# Nanobody mutations against a DUF4440 domain-containing protein

The target was a DUF4440 domain-containing protein from Microbacteriaceae.

Target sequence: MAVLAAGHLRLRRRRAPHGRAAAAAQEDPPVTGEEDAAVVANREDDRWVALLAGDVDRLDDLLHDRLGYGHSSGARDSKADLLAKVDDGSLRYLRVDREVLDTVVVGDTALLVATMSADIELAGRPVALESVTLSVWVREADGWRLLAFQPTPRPPGA

Starting nanobody, numbered sequentially along the chain: EVQLVESGGGLVQAGESLRLSCAASGSIAGYNLLGWYRQPPGKQREGVAAILRRDRLYYAESVKGRFAISKANAKNTVYLQMNSLRPEDTAVYYCKVMDRFNSYWGQGTQVTVSS

Here is the predicted structure of the unmutated complex.
Amino acid sequence: MAVLAAGHLRLRRRRAPHGRAAAAAQEDPPVTGEEDAAVVANREDDRWVALLAGDVDRLDDLLHDRLGYGHSSGARDSKADLLAKVDDGSLRYLRVDREVLDTVVVGDTALLVATMSADIELAGRPVALESVTLSVWVREADGWRLLAFQPTPRPPGA
Amino acid sequence: EVQLVESGGGLVQAGESLRLSCAASGSIAGYNLLGWYRQPPGKQREGVAAILRRDRLYYAESVKGRFAISKANAKNTVYLQMNSLRPEDTAVYYCKVMDRFNSYWGQGTQVTVSS
């Protein structure tokens, strides 16, 4: 179980992790699902690091143009909306602790389910979040991009 | 509170160009997003192009190289130049501005591209 502390991403995995080791190019077919799951897990980590750093350029590269980004309030942002809010600081992630619960890869689509505990600022106001999240990644010609993110809020201490 | 009015839509043939304008009732300086969105028939509204802080530009992949967003602060107006139009660009086009607290939308202008 990997944990990052002190206002940064904390990551925990519920299952025995597939390695984050760089896999050498493999002959066809058979390990692509496990390699895809590892690639998606790495890109999901990169996305959270980019959110914590406010790195709009990296987010632009990781996010799909058709992104629907859900918030615990039920509001949904487009990619452009999310980038603008990160760019202007009206949405800031200050701490994120995550535990990956499941990863499912089917063809060019990957679903990642995780717990999330986060401290954020919304327009300068602090908010604490506890949720189970779904992230949907799709493979495009130039790599995997986040197509959807949806939290489901959880009672505190659940 | 700002009001936004789009103009410049219409019916054109594939390959032609249109220029959309979005006139704001007040200053557009200070907004963190000035953007164009579109709603194709039977689909959800999607982002097309935006100007962020410090004039950072965003374009959806489907319009890169064909569309150009711009603004004239002195005229409180946002523009979308649409070149090499395709039937899939058919949509109602909406102007949006956004600050830290609020979003404001125009009423939309129809663009129809015939094959």

Nothing was measured in the lab; all structures and effects on binding are computed predictions.

## CDR1 and CDR2 against target residues 79–88

Round 1 tried L52R in CDR2, and predicted affinity decreased sharply. The binder's L52 had rested against target L83 and A84, whereas the arginine variant could not be placed reliably on the target. A charged side chain probably suited this nonpolar patch poorly.

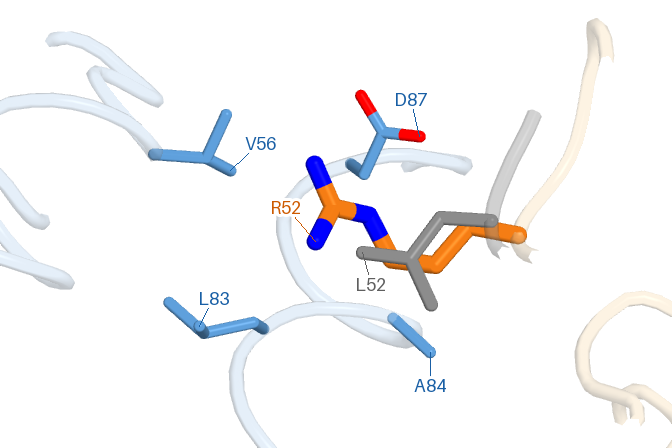
L52R with target V56, L83, A84 and D87, showing the old side chain in gray, the new one in orange and target residues in blue. Throughout, dashed lines are the polar contacts of just the one model drawn; some don't hold up in repeat predictions, and the text doesn't count them.

In round 2, L52V gave a large predicted loss, again without a dependable model of the complex. Valine is hydrophobic but shorter than leucine, so reaching target L83 and A84 may have mattered as much as being nonpolar.

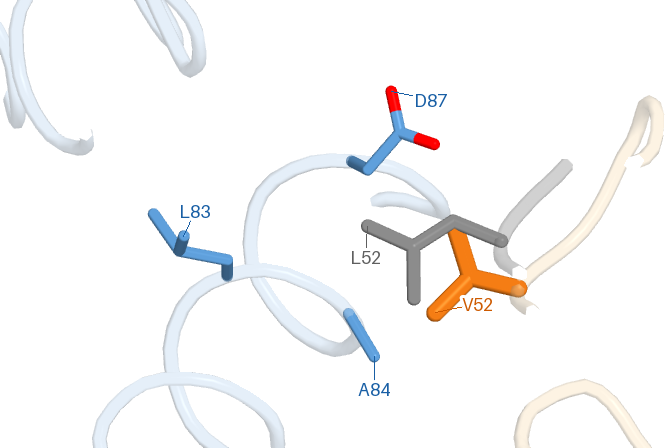
L52V with target L83, A84 and D87.

With L52S in round 3, predicted affinity was far lower, and the binding geometry was uncertain. Small, polar serine presumably could not replace leucine's packing against target L83 and A84.

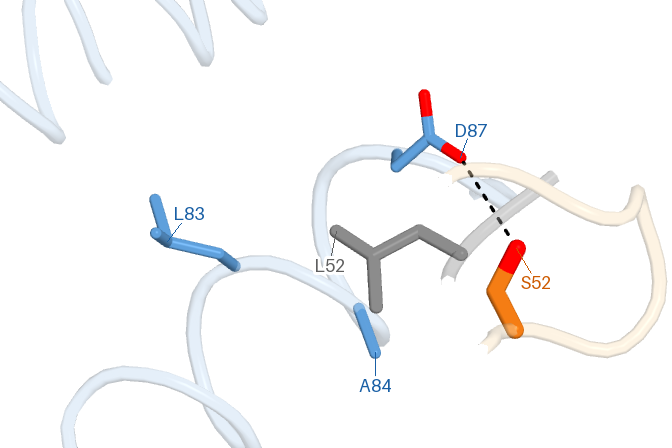
L52S beside target L83, A84 and D87.

Round 4 made L33H in CDR1, which was expected to hurt badly. The binder's L33 had covered target A80 and A84, and no trustworthy arrangement emerged with histidine. The alanines' methyl groups likely offered little to a polar ring.

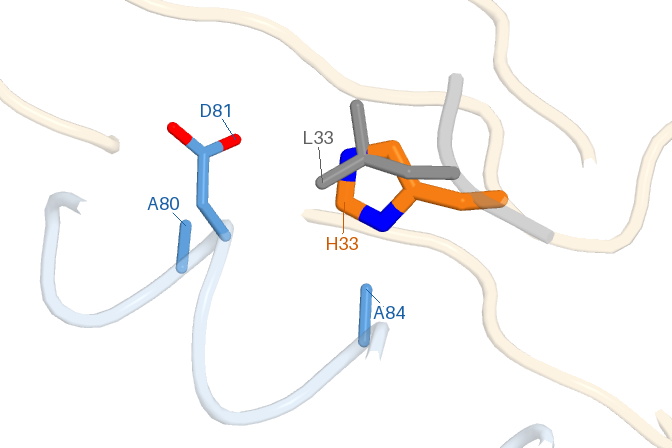
L33H with target A80, D81 and A84.

Round 5 combined R53G+Y58N in CDR2, for a steep predicted loss. The binder's R53 had touched target D88 and made backbone-mediated hydrogen bonds with D87. Its Y58 had hydrogen-bonded to target D65 and lain against K79 and A80. The variant gave no reliable complex, and neither mutation could be blamed individually. The starting design remained the running best.

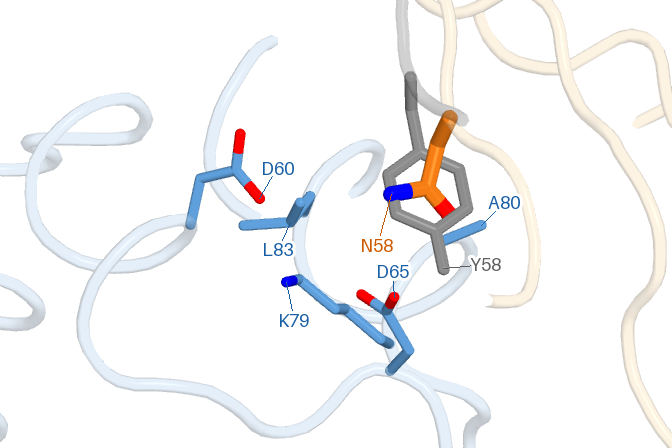
Y58N with target D60, D65, K79, A80 and L83.

## CDR3 and the target's loops

Round 6 introduced R100Y, and predicted affinity increased greatly. Like the arginine, the tyrosine packed against target S90 and A123. Elsewhere, binder R54 gained a salt bridge to target D87, while binder R53 lost its hydrogen bond to that residue's backbone. A flat ring may have fitted these small loop residues better than a flexible, charged chain, though the contacts did not explain the size of the gain. R100Y was carried forward.

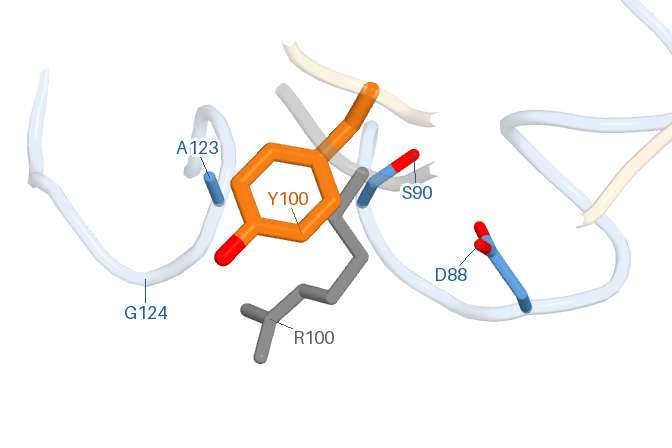
R100Y with target D88, S90, A123 and G124.

## The polar contacts of CDR1 and CDR2

In round 7, R54G+Y58F left predicted affinity far below that of the running best. Glycine removed the salt bridge to target D87 and made no lasting contact. Phenylalanine kept tyrosine's contact with target L83, but lost those with K79 and A80 and the hydrogen bond to D65. Either mutation could have been responsible.

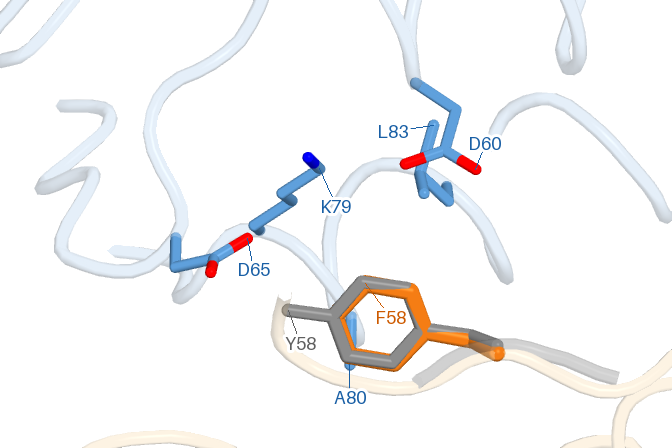
Y58F with target D60, D65, K79, A80 and L83.

N32Y, in round 8, brought a predicted loss. The binder's N32 had touched and hydrogen-bonded to target D88. Tyrosine spread across target A84, K85, D88 and S90 and hydrogen-bonded to S90 instead, while binder L33 lost contact with target A80. The broader footprint apparently did not make up for the interactions it displaced.

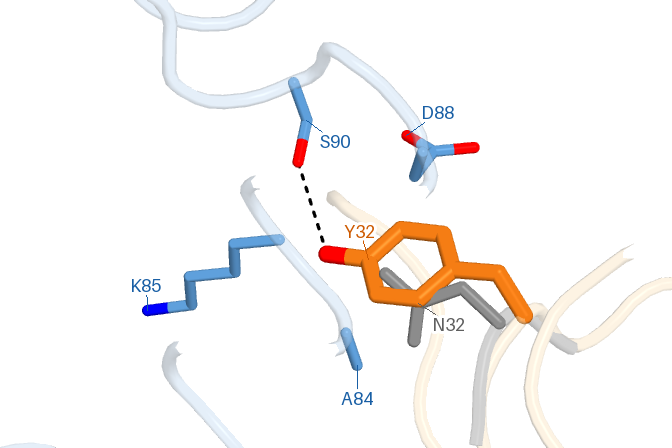
N32Y beside target A84, K85, D88 and S90.

Round 9 tested Y58F alone, and predicted affinity decreased steeply. The ring still lay against target K79, A80 and L83 and also met D60, but the hydrogen bond to D65 was gone. So was the salt bridge from binder R54 to target D87. Removing just the hydroxyl was enough for a large loss, suggesting that this position needed a hydrogen-bond donor as well as a ring.

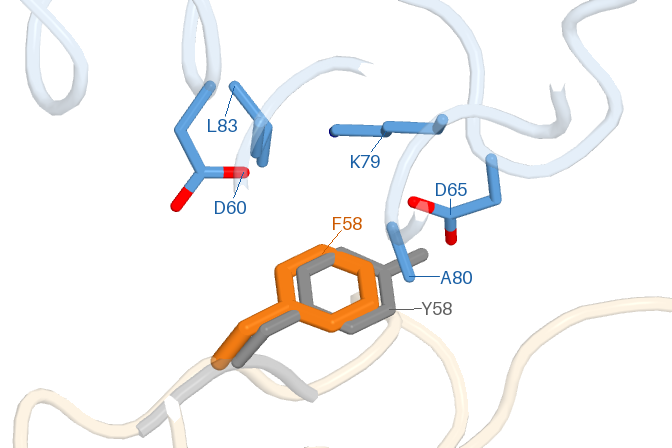
Y58F among target D60, D65, K79, A80 and L83.

Round 10 paired D55G+Y58W and produced a predicted gain. Tryptophan kept the packing against target K79, A80 and L83, and hydrogen-bonded to D60 in place of D65. Binder position 55 made no stable contact before or after. The binder's R56 traded a salt bridge with target D87 for one with D60, and its R54 went from a salt bridge with D87 to packing against it. Binder Y100 reached target K85, while binder A60 left target D65.

Tryptophan's ring NH fitted the idea of an aromatic donor, but glycine might also have eased the loop's shape, and their effects were not separated. Both joined R100Y in the running best.

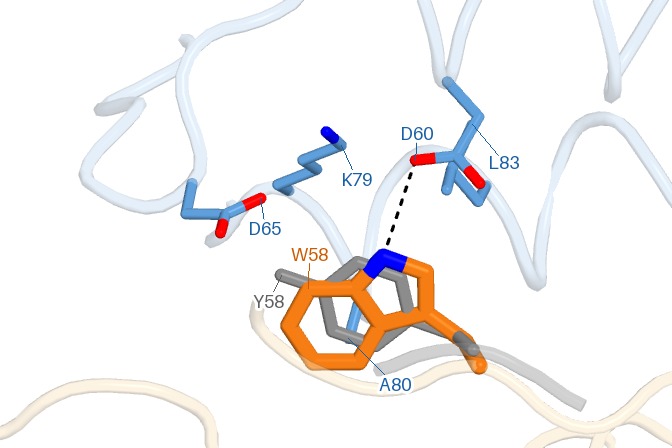
Y58W with target D60, D65, K79, A80 and L83.

After R54K in round 11, predicted affinity was essentially unchanged. Both residues touched and hydrogen-bonded to target D87, with lysine bonding to its backbone. Binder R56 switched a salt bridge from target D60 back to D87, and binder E46 lost one with target R66. The two long, positive side chains seemed interchangeable here, and R54 stayed.

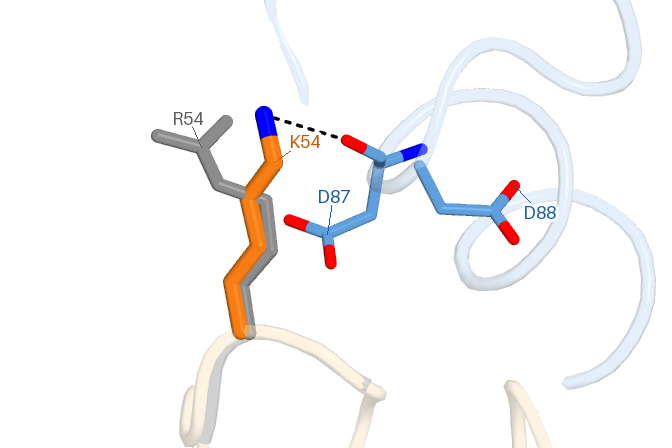
R54K with target D87 and D88.

## The helix face from target A80 to D88

Round 12 made A50T in CDR2, a large predicted loss. Both residues only grazed target A80. That alanine gained a contact with binder Y37 but lost the one with binder L33. Salt bridges from binder E46 to target R66 and from binder R53 to target D88 disappeared, although binder R56 regained one with target D87. The branched threonine may have crowded its neighbours, since its own contact explained little.

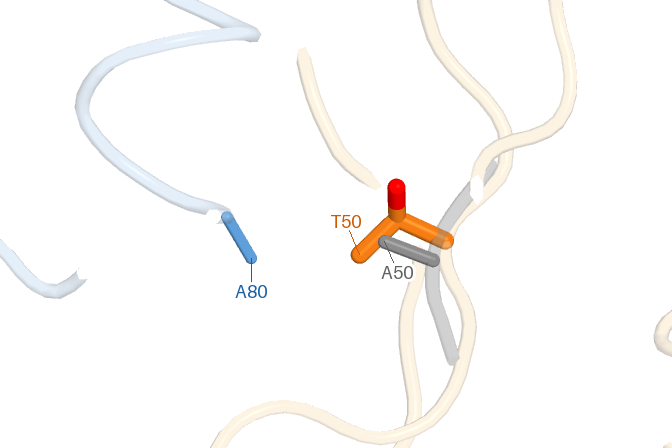
A50T beside target A80.

L33D, in round 13, was expected to hurt severely. Leucine had packed against target A80 and A84, and the aspartate variant had no credible bound position. As with histidine, lost nonpolar packing was a likely cause, perhaps compounded by repulsion from the target's nearby aspartates.

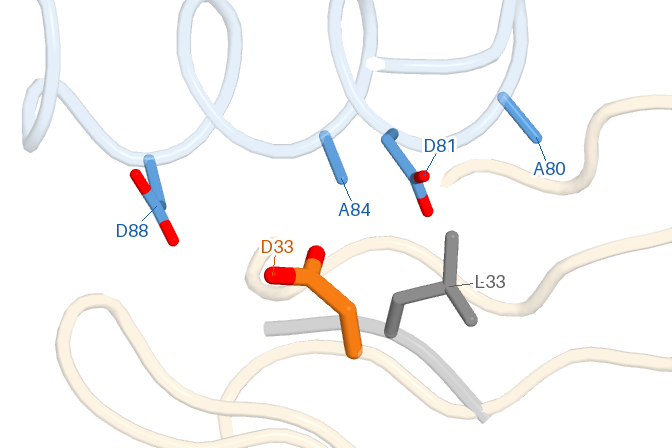
L33D with target A80, D81, A84 and D88.

Round 14 reversed a charge with R53E, and predicted affinity was much lower. Arginine had formed a salt bridge with target D88; glutamate still touched it, but set one negative charge beside another. The contacts of binder R54 with target D87 and binder Y100 with target K85 were also reduced or lost, as was the salt bridge from binder R56 to target D60. Repulsion plausibly unsettled the wider interface.

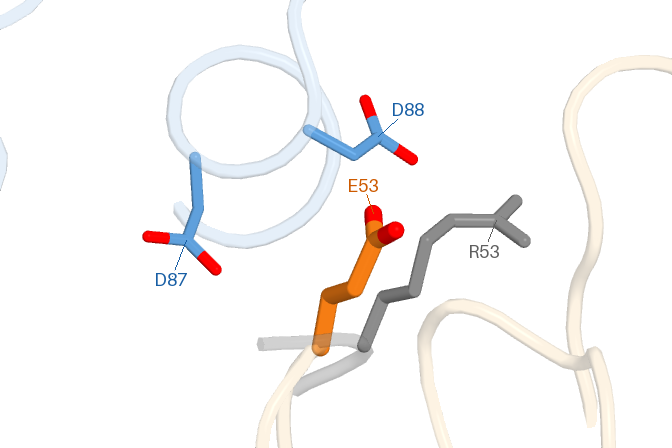
R53E with target D87 and D88.

In round 15, L52F increased predicted affinity. Phenylalanine met the same target residues as leucine did in the running best: L83, A84 and D87. Binder N32 gained a hydrogen bond to target S90 but stopped packing against D88. Binder R56 regained its salt bridge to target D87, binder R54 no longer packed there, and binder E46 lost its bridge to target R66. The larger hydrophobic side chain probably filled the patch more fully, consistent with the losses for valine, serine and arginine. L52F was kept.

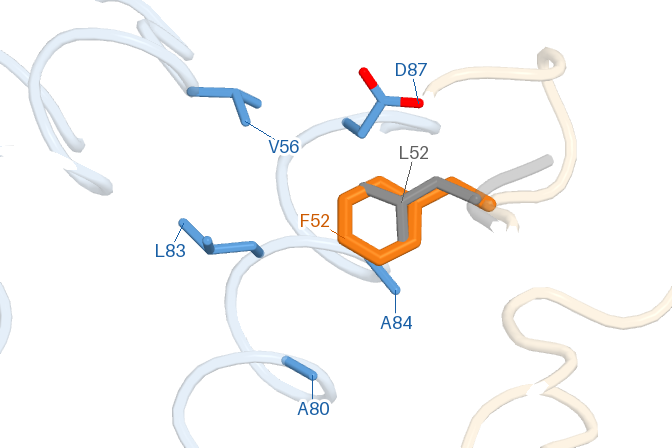
L52F with target V56, A80, L83, A84 and D87.

## The whole interface

The best design carried L52F+D55G+Y58W+R100Y. Its interface was modelled with confidence, and its predicted affinity was far higher than the starting nanobody's.

Best sequence: EVQLVESGGGLVQAGESLRLSCAASGSIAGYNLLGWYRQPPGKQREGVAAIFRRGRLWYAESVKGRFAISKANAKNTVYLQMNSLRPEDTAVYYCKVMDYFNSYWGQGTQVTVSS

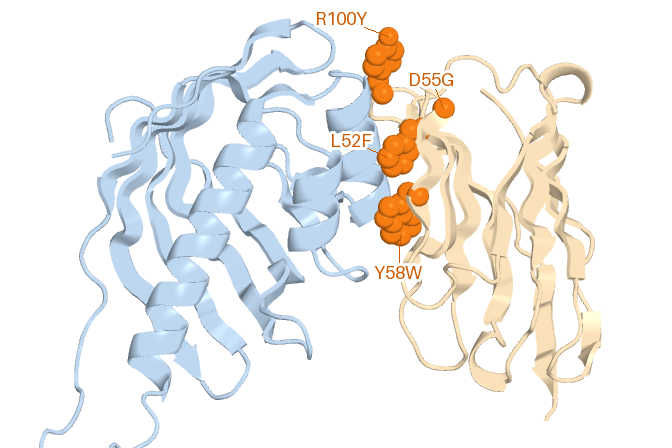
The final complex, with the target in pale blue, the binder in pale orange and side chains that differ from the start as orange spheres.

The predictions favored a hydrophobic centre over target A80, L83 and A84, supplied by leucine at binder position 33 and a large nonpolar residue at 52, where phenylalanine did best. At binder position 58 they favored an aromatic hydrogen-bond donor, tyrosine or tryptophan, lying against target K79 and A80 and reaching D65 or D60. Tryptophan was only tested together with D55G. At binder position 100, tyrosine was strongly preferred to arginine against target S90 and A123.

Around that centre, the target's aspartates paired with positive or hydrogen-bonding side chains. Binder R53 and N32 met target D88, binder R56 met target D57 and D87, and binder K96 and Y37 met target D81, although R56, K96 and Y37 were never varied. The predictions argued against polar or charged residues at binder positions 33 and 52, a shorter side chain at 52, a negative charge at 53, a ring without a donor at 58, and added bulk at 32 or 50.